Side-chain substitutions in a minibinder against a DUF4399 domain-containing protein

A proline in an exposed loop, with a lysine just before it and a second proline close behind, was the most distinctive residue of the site. It belonged to the target, a DUF4399 domain-containing protein from Gammaproteobacteria, which was paired with a minibinder of 80 residues. All structures and outcomes were computed rather than measured, with each change in binding reflecting how a structure prediction model scored that variant's interface.

Target sequence: MFKANSLLFASALMLSPLLQAAEHGSKTEAAEKAPQQAKLYIISPKDGEKVPQTFTVRFGLSGMGVAPAGVQRDNTGHHHLLIDVDDMPDLSKPLPATDKIIHFGGGQTETQVTLPPGKHTLQLVLGNYMHVPHENPIVSKKITVVVE

Starting binder: QNDNADGNDNATDEEDEQRLRGILRDYLTARFLFLKMMRLAAAGGGKRKRTLEMALIYAQNMVRYIRRYIKVMKRMIRRQ

A model of the two together, with the target as the first chain:
């Protein structure tokens, strides 16, 4: 602790960065497993649903907690929305941020989406605080919506 | 995104400021993770190649977040 009040300077300074560095230095990527009961799903819209061009996608997660990116906490993650993704990215690596792969690193559980008319696919992938899917990747069913 | 003719110009300053804060948060997280991976790669070991591959993805995400930030800022400026 470099900027604390003078009363607490010595004790906080000696513990915080050294302990954090030692504990975090052994972790490099998302080699962790999610609980087997974890489920990721699109609450709405439903598979096959007809939707207007602008509609809300609501994300679900059970068996794990939602946490923001950058906040390391066991059994948590945040949603990533894949829109019209034919080829899944490498799920052993951080998810790229693209026009088709949208990160919800603030822990958001819903978003508005605007798409042209036609059929579109939606799918969710859970990523940990490093945007890396768990070793047993938690992926939702891919649904198709009909945008009118 | 609502980017058709009736929605694209209707963002408010407040909505865009909130969007900028979210993009900045995402950029700073990618930057933190990039630096963490580069430090781990410098330490060596059997996973150096994979660690550098992860770092590359974080660096690419940083670039995309900067580009998105600039786009939102240009829109805010045009609206003034």
């Amino acid at each position: 602790m470099f900027k604390a009040n003078s009363l607490l300077f010595a004790s906080a300074l000696m513990l915080s960065p050294l302990l954090q560095a030692a504990e975090h230095g052994s972790k490099t990527e998302a080699a962790e497993k999610a609980p087997q009961q974890a489920k990721l799903y699109i609450i709405s819209p439903k598979d096959g649903e007809k939707v207007p061009q602008t509609f809300t996608v609501r994300f679900g997660l059970s068996g794990m907690g939602v946490a923001p990116a950058g906040v390391q906490r066991d059994n948590t993650g945040h949603h990533h929305l894949l829109i019209d993704v034919d080829d899944m990215p490498d799920l052993s690596k951080p998810l790229p941020a693209t026009d088709k792969i949208i990160h919800f690193g603030g822990g958001q559980t819903e978003t508005q989406v605007t798409l042209p008319p036609g059929k579109h696919t939606l799918q969710l992938v859970l990523g940990n605080y490093m945007h890396v899917p768990h070793e047993n990747p938690i992926v939702s069913k891919k649904i198709t919506v009909v945008v009118e | 995104q609502n980017d058709n003719a009736d929605g694209n110009d209707n963002a408010t300053d407040e909505e865009d400021e909130q969007r900028l804060r979210g993009i900045l948060r995402d950029y700073l997280t990618a930057r933190f993770l990039f630096l963490k991976m580069m430090r781990l790669a410098a330490a060596g070991g059997g996973k150096r190649k994979r660690t550098l591959e992860m770092a590359l993805i974080y660096a690419q995400n940083m670039v995309r977040y900067i580009r998105r930030y600039i786009k939102v800022m240009k829109r805010m400026i045009r609206r003034q």

In the starting model, binder helix 2 lay along the target loop from S92 to D99. Binder residues M54, I57 and Y58 surrounded the central proline, target P94, while binder N61, R64 and Y65 gathered around target A97. From helix 1, T29, L33 and K36 reached target A69, M130 and Y129, respectively. Each variant was made from the current lead, the best design up to that point.

1. Q1D, at the binder's N-terminus, was predicted to be neutral. Neither glutamine nor aspartate held a stable contact with the target. The binder shifted and its N4 came to rest on target V113, but the starting design remained the current lead.

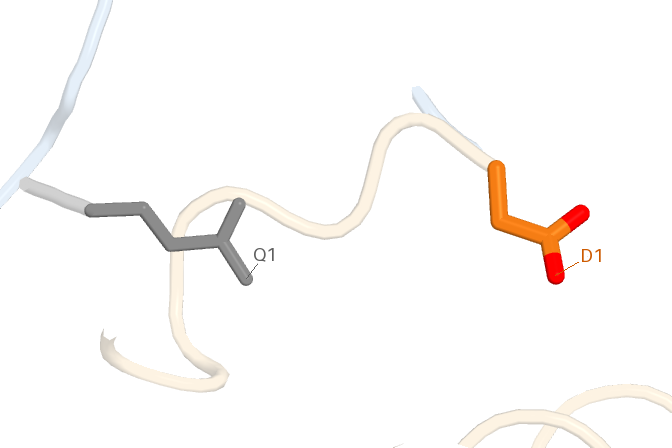
Q1D, with the old binder laid onto the new pose, the old side chain gray and the new one orange; target residues, blue in close-ups, are too distant to be drawn here. In every panel, a dashed line is a polar contact in that particular model; the text goes by what most predictions agree on, which may be fewer bonds.

2. Y65K, in helix 2, was far inferior by the score. The tyrosine had lain against target A97 and hydrogen-bonded to target H103, whereas the lysine variant could not be placed reliably. A flexible, charged chain was probably a poor substitute for the ring's broad packing surface, and Y65 stayed.

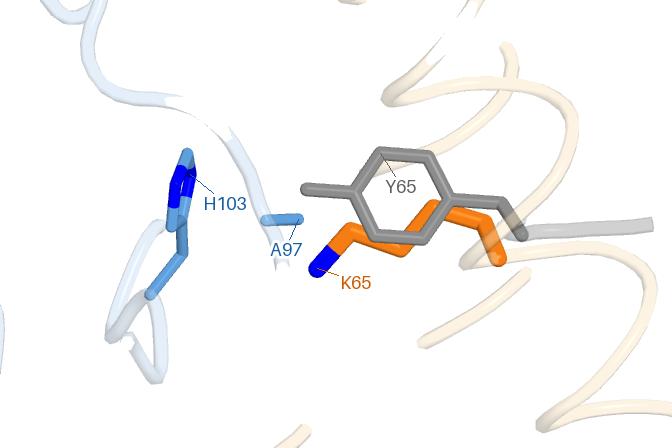
Y65K, shown with target A97 and H103.

3. L40R, in helix 1, left the score essentially unchanged. Leucine had no regular partner, while arginine formed a salt bridge with target E29 in a shifted pose. Exposed ion pairs often gain little over interactions with water, which may explain the result. The substitution was not kept.

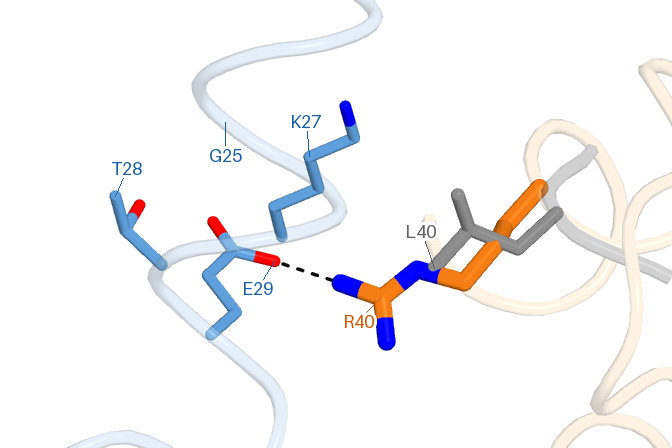
L40R near target G25, K27, T28 and E29.

4. T29F, in helix 1, was predicted to be beneficial. Threonine had packed against target A69, and phenylalanine extended this contact to G70. Such small residues leave the backbone accessible, plausibly suiting a flat ring. The pose also shifted, adding packing of binder N4 on target V113 and binder E53 on target K93, so the gain need not have been local. This variant became the current lead.

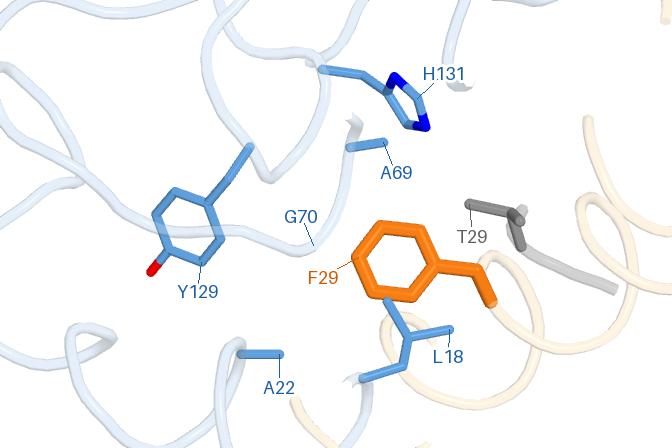
T29F among target residues including A69, G70, Y129 and H131.

5. Q1D, now tested alongside F29, scored level with the current lead. As before, neither terminal side chain engaged the target consistently, so the added negative charge had no evident partner. Glutamine was retained.

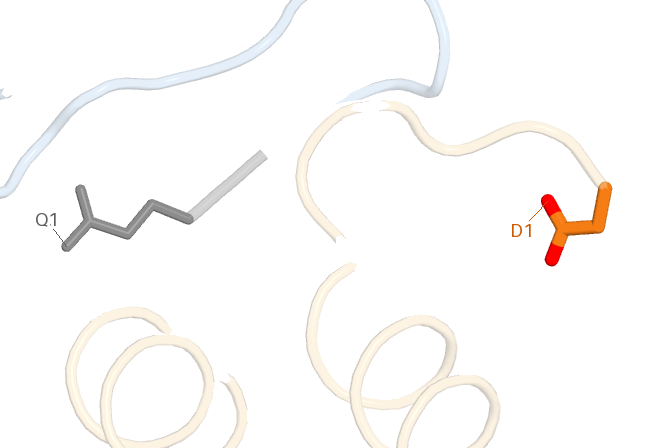
Q1D, with the old binder overlaid on the new pose and no target residue near enough to draw.

6. T51Y, early in helix 2, was superior by the score. Neither threonine nor tyrosine made a lasting target contact, and binder N4 lost its packing on target V113, so the contacts did not explain the gain. An effect within the binder was possible, since β-branched threonine is a relatively poor helix former. Y51 was carried forward with F29.

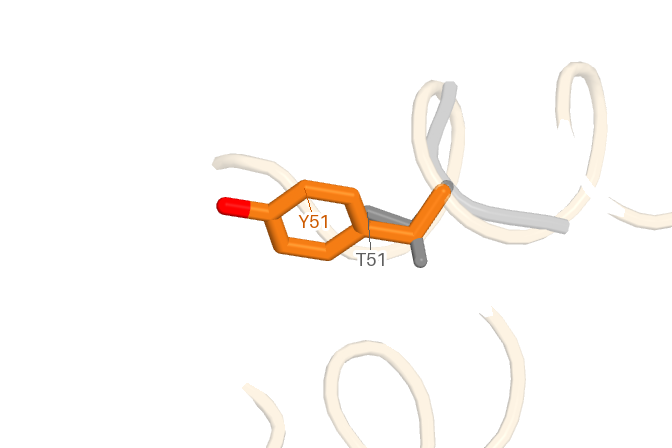
T51Y, with no target residue within drawing distance.

7. E53Y, in helix 2, was predicted to be deleterious. Glutamate had both packed against target K93 and formed a salt bridge with it. Tyrosine preserved only the packing, and renewed contact between binder N4 and target V113 did not compensate. The lysine appeared to prefer an acidic neighbour, and E53 was kept.

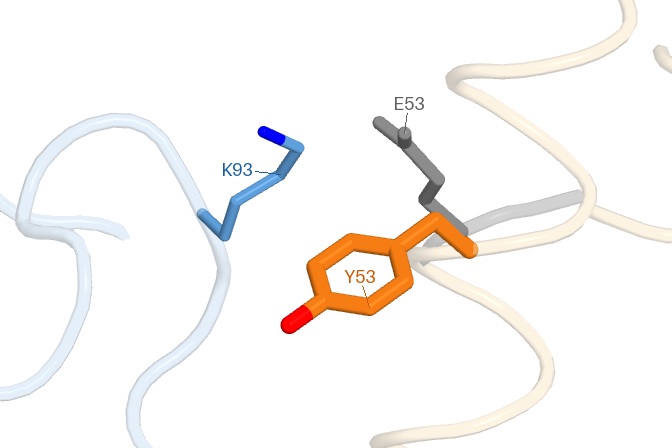
E53Y beside target K93.

8. For K36Y, in helix 1, the prediction was neutral. Lysine by now only grazed target Y129, whereas tyrosine settled against target A21 and M130. As the pose shifted, binder R50 paired with target E29, and binder D3 no longer lay close to the like charge of target D99. These seemingly favorable changes brought no net advantage, and the current lead stood.

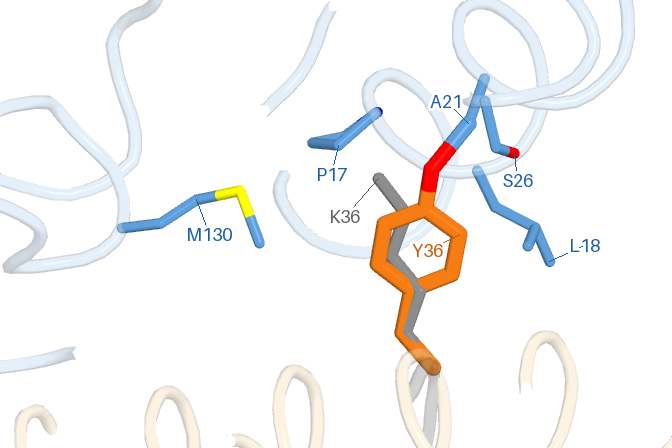
K36Y with target P17, L18, A21, S26 and M130, the old binder superposed on the new pose.

9. L33V, in helix 1, was predicted to be strongly deleterious. Valine still touched target M130, as leucine had, but the binder moved. Its N4 and F29 gained packing on target I83 and M130, respectively, and its Y65 regained a hydrogen bond to target H103, while its E53 lost packing on target K93. The shorter, β-branched side chain may have reached the methionine only at a cost to the overall fit. Leucine stayed.

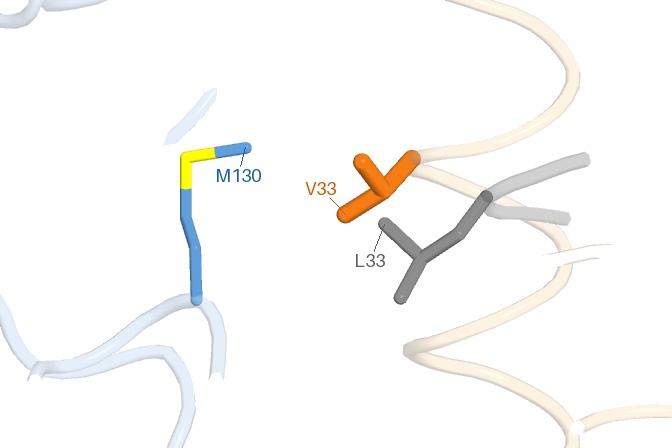
L33V next to target M130.

10. M37W, one turn further along helix 1, proved markedly inferior by the score. Methionine had lightly touched target M130, whereas tryptophan lay against target E29 in an altered pose. The rigid indole was probably too bulky for a space that accepted a flexible chain, and it was discarded.

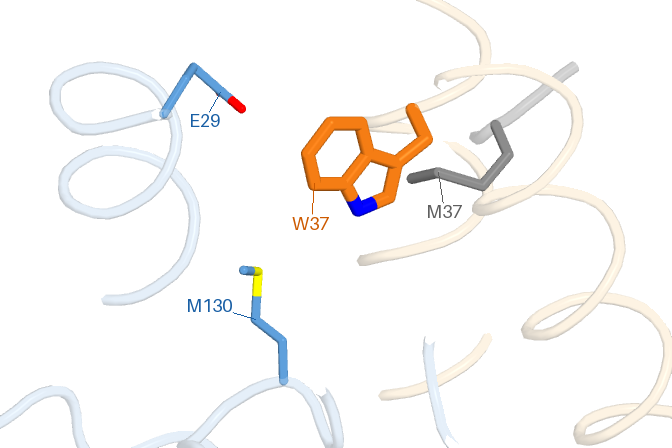
M37W with target E29 and M130.

11. Q1N made no appreciable difference to the score. In the current lead, the terminal glutamine brushed target H103 and Q108, and the shorter asparagine lost these marginal contacts. Binder N4 gained packing on target V113 and T114, but the variant was not adopted.

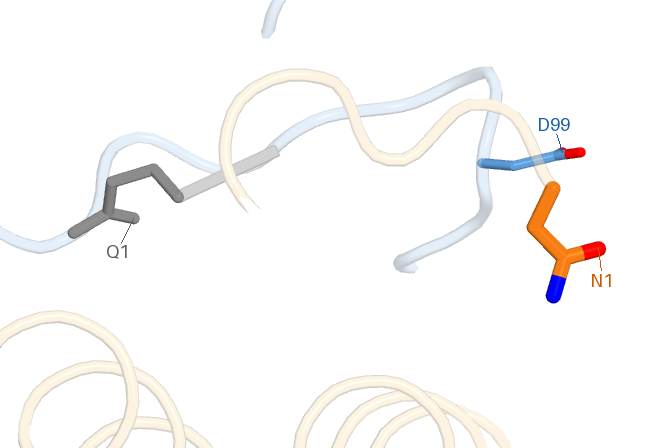
Q1N and target D99, with the old binder laid onto the new pose.

12. Q1V was likewise predicted to be neutral. Valine gave up the faint contacts with target H103 and Q108 and established no others. Acidic, amide and hydrophobic replacements had all scored like glutamine, suggesting that the terminus contributed little, and Q1 remained.

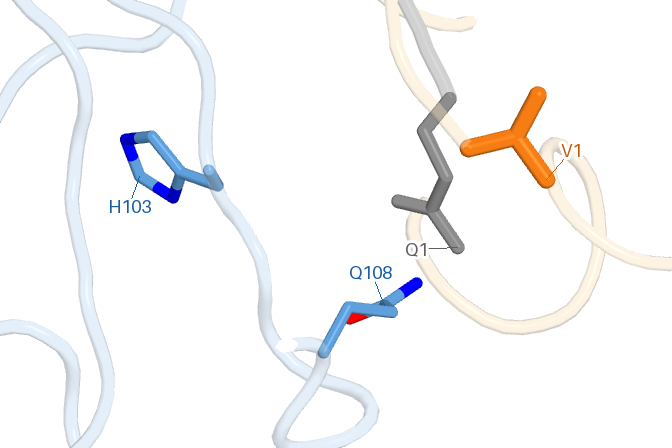
Q1V with target H103 and Q108.

13. K36R, in helix 1, was on a par with the current lead by the score. Arginine preserved the positive charge and skimmed target A22, T28 and E29 as well as Y129, which lysine had grazed. None of these contacts was firm, consistent with the lack of change, and lysine was kept.

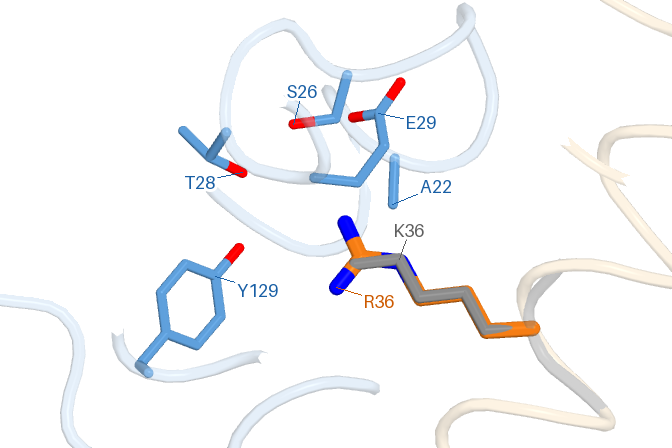
K36R among target A22, S26, T28, E29 and Y129, with the old binder overlaid on the new pose.

14. I57Y, in the middle of helix 2, was predicted to be severely deleterious. Isoleucine had rested on target K93 and P94, where an aliphatic group could complement the lysine's hydrocarbon stem and the proline ring. With tyrosine, no dependable pose emerged. The larger side chain may have crowded the target loop, and the variant was dropped.

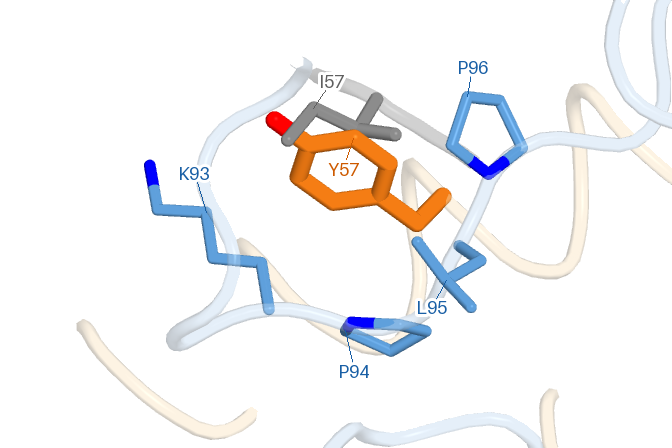
I57Y with target K93, P94, L95 and P96.

15. N2L, in the binder's N-terminal loop, had a neutral predicted effect. Asparagine had packed against target I102, while leucine only just reached target I83. The salt bridge between binder E53 and target K93 also disappeared, a caution against attributing the E53Y result to that bridge alone. The current lead was unchanged.

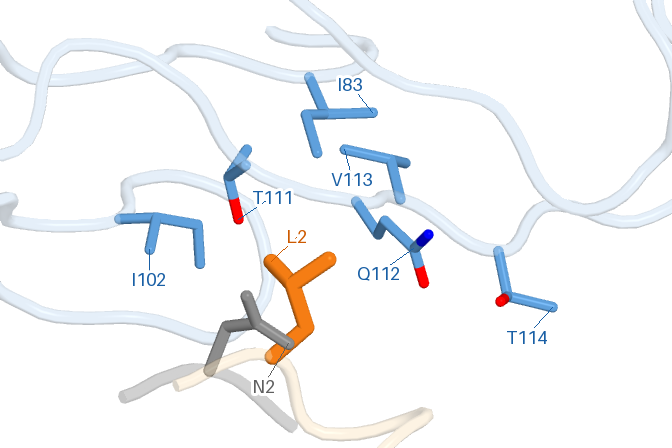
N2L with target I83, I102 and T111 through T114.

16. With K36Q, in helix 1, the score again held steady. A slight contact with target Y129 gave way to equally slight ones with target G25 and S26. In the shifted pose, binder N4 met target T114 and binder R50 formed a salt bridge with target E29. Position 36 did not seem to require a charge, but glutamine offered no advantage and was not kept.

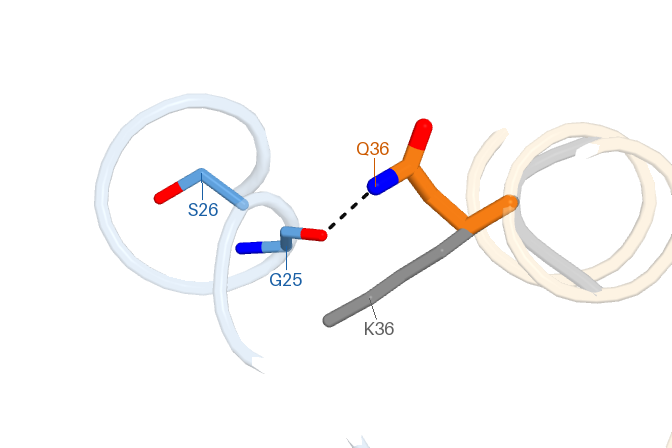
K36Q near target G25 and S26, with the old binder superposed on the new pose.

17. I57F, in helix 2, was far inferior by the score. Where isoleucine had fitted against target K93 and P94, phenylalanine left the binder's placement uncertain. Because phenylalanine lacks tyrosine's hydroxyl, the size or shape of the ring was the likelier cause of both losses. I57 was retained.

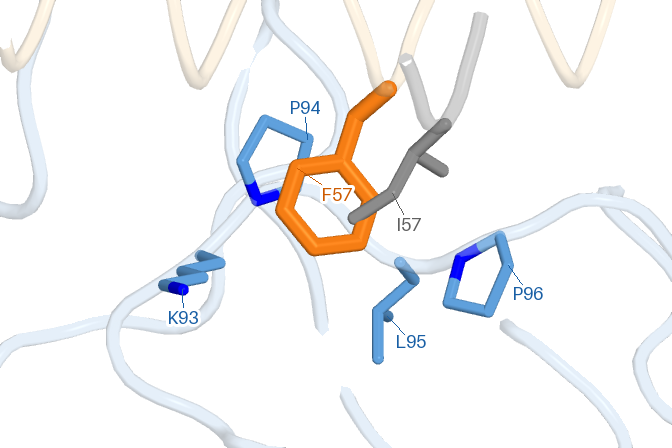
I57F beside target K93, P94, L95 and P96.

18. R64H, in helix 2, was superior by the score. Histidine maintained arginine's packing on target A97, T98 and D99 but gave up the salt bridge to D99. Elsewhere, binder N2 gained a hydrogen bond to the backbone of target Q112, and binder N4 and F29 gained packing on target T114 and H131, respectively. The compact, mostly uncharged ring may have let the binder settle more favorably. H64 joined F29 and Y51 in the current lead.

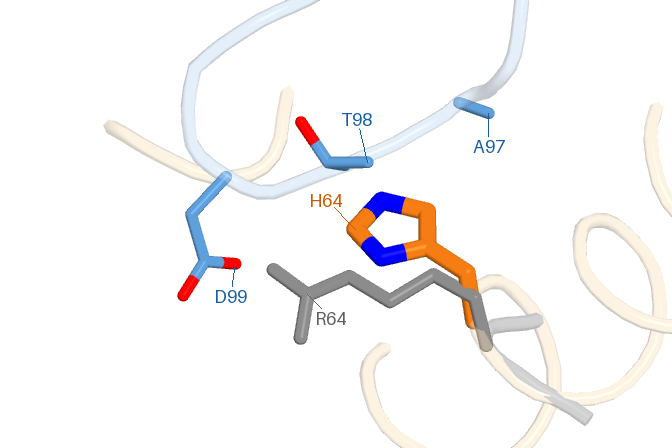
R64H with target A97, T98 and D99.

19. F29D, in helix 1, was predicted to be neutral. Phenylalanine's packing on target A69, G70 and H131 was replaced by a hydrogen bond to H131. Binder K47 lost its packing and salt bridge with target E29, and binder E53 its packing on target K93. The new polar contact may have offset these losses; in this background, at least, an aromatic ring appeared dispensable. The current lead kept F29.

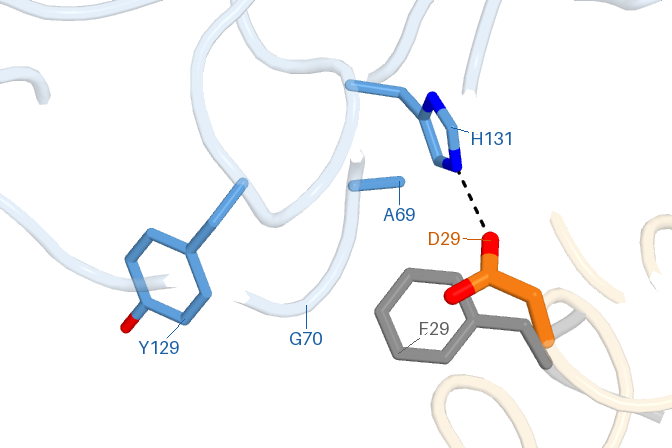
F29D with target A69, G70, Y129 and H131.

The best design overall was variant 18, which combined T29F, T51Y and R64H. It was far superior to the start by the score, and its interface was predicted with confidence.

Final binder: QNDNADGNDNATDEEDEQRLRGILRDYLFARFLFLKMMRLAAAGGGKRKRYLEMALIYAQNMVHYIRRYIKVMKRMIRRQ

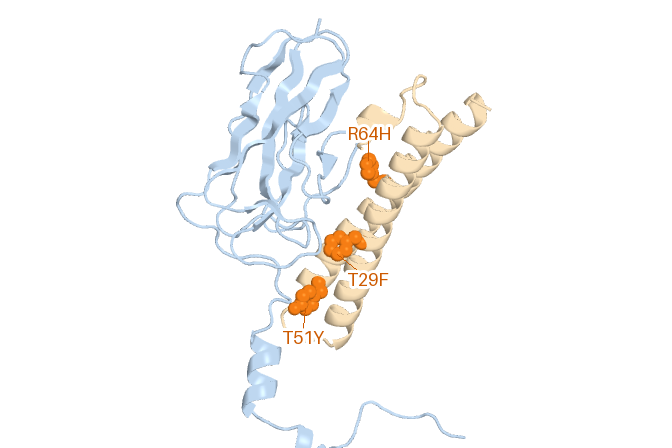
The final complex, with the target pale blue, the binder pale orange and side chains that differ from the start as orange spheres.

Taken together, the predictions favored a helix fitted closely to the target's proline-containing loop. They called for aliphatic I57 against target K93 and P94, aromatic Y65 on target A97, and acidic E53 beside target K93, with histidine preferred to arginine at binder position 64. Binder M54 and Y58 also covered target P94, while binder R50, Y58 and N61 hydrogen-bonded to the target backbone, although these positions were never varied. On helix 1, the predictions favored L33 and M37 against target M130. At binder position 29, phenylalanine surpassed threonine and aspartate later matched phenylalanine, while tyrosine was preferred at 51 without a steady target contact.

The changes to avoid, by these predictions, were aromatic rings at binder positions 37, 53 and 57, valine at 33 and lysine at 65. The substitutions tried at binder positions 1, 2, 36 and 40 made little difference, and extra contacts or salt bridges did not in themselves ensure stronger predicted binding.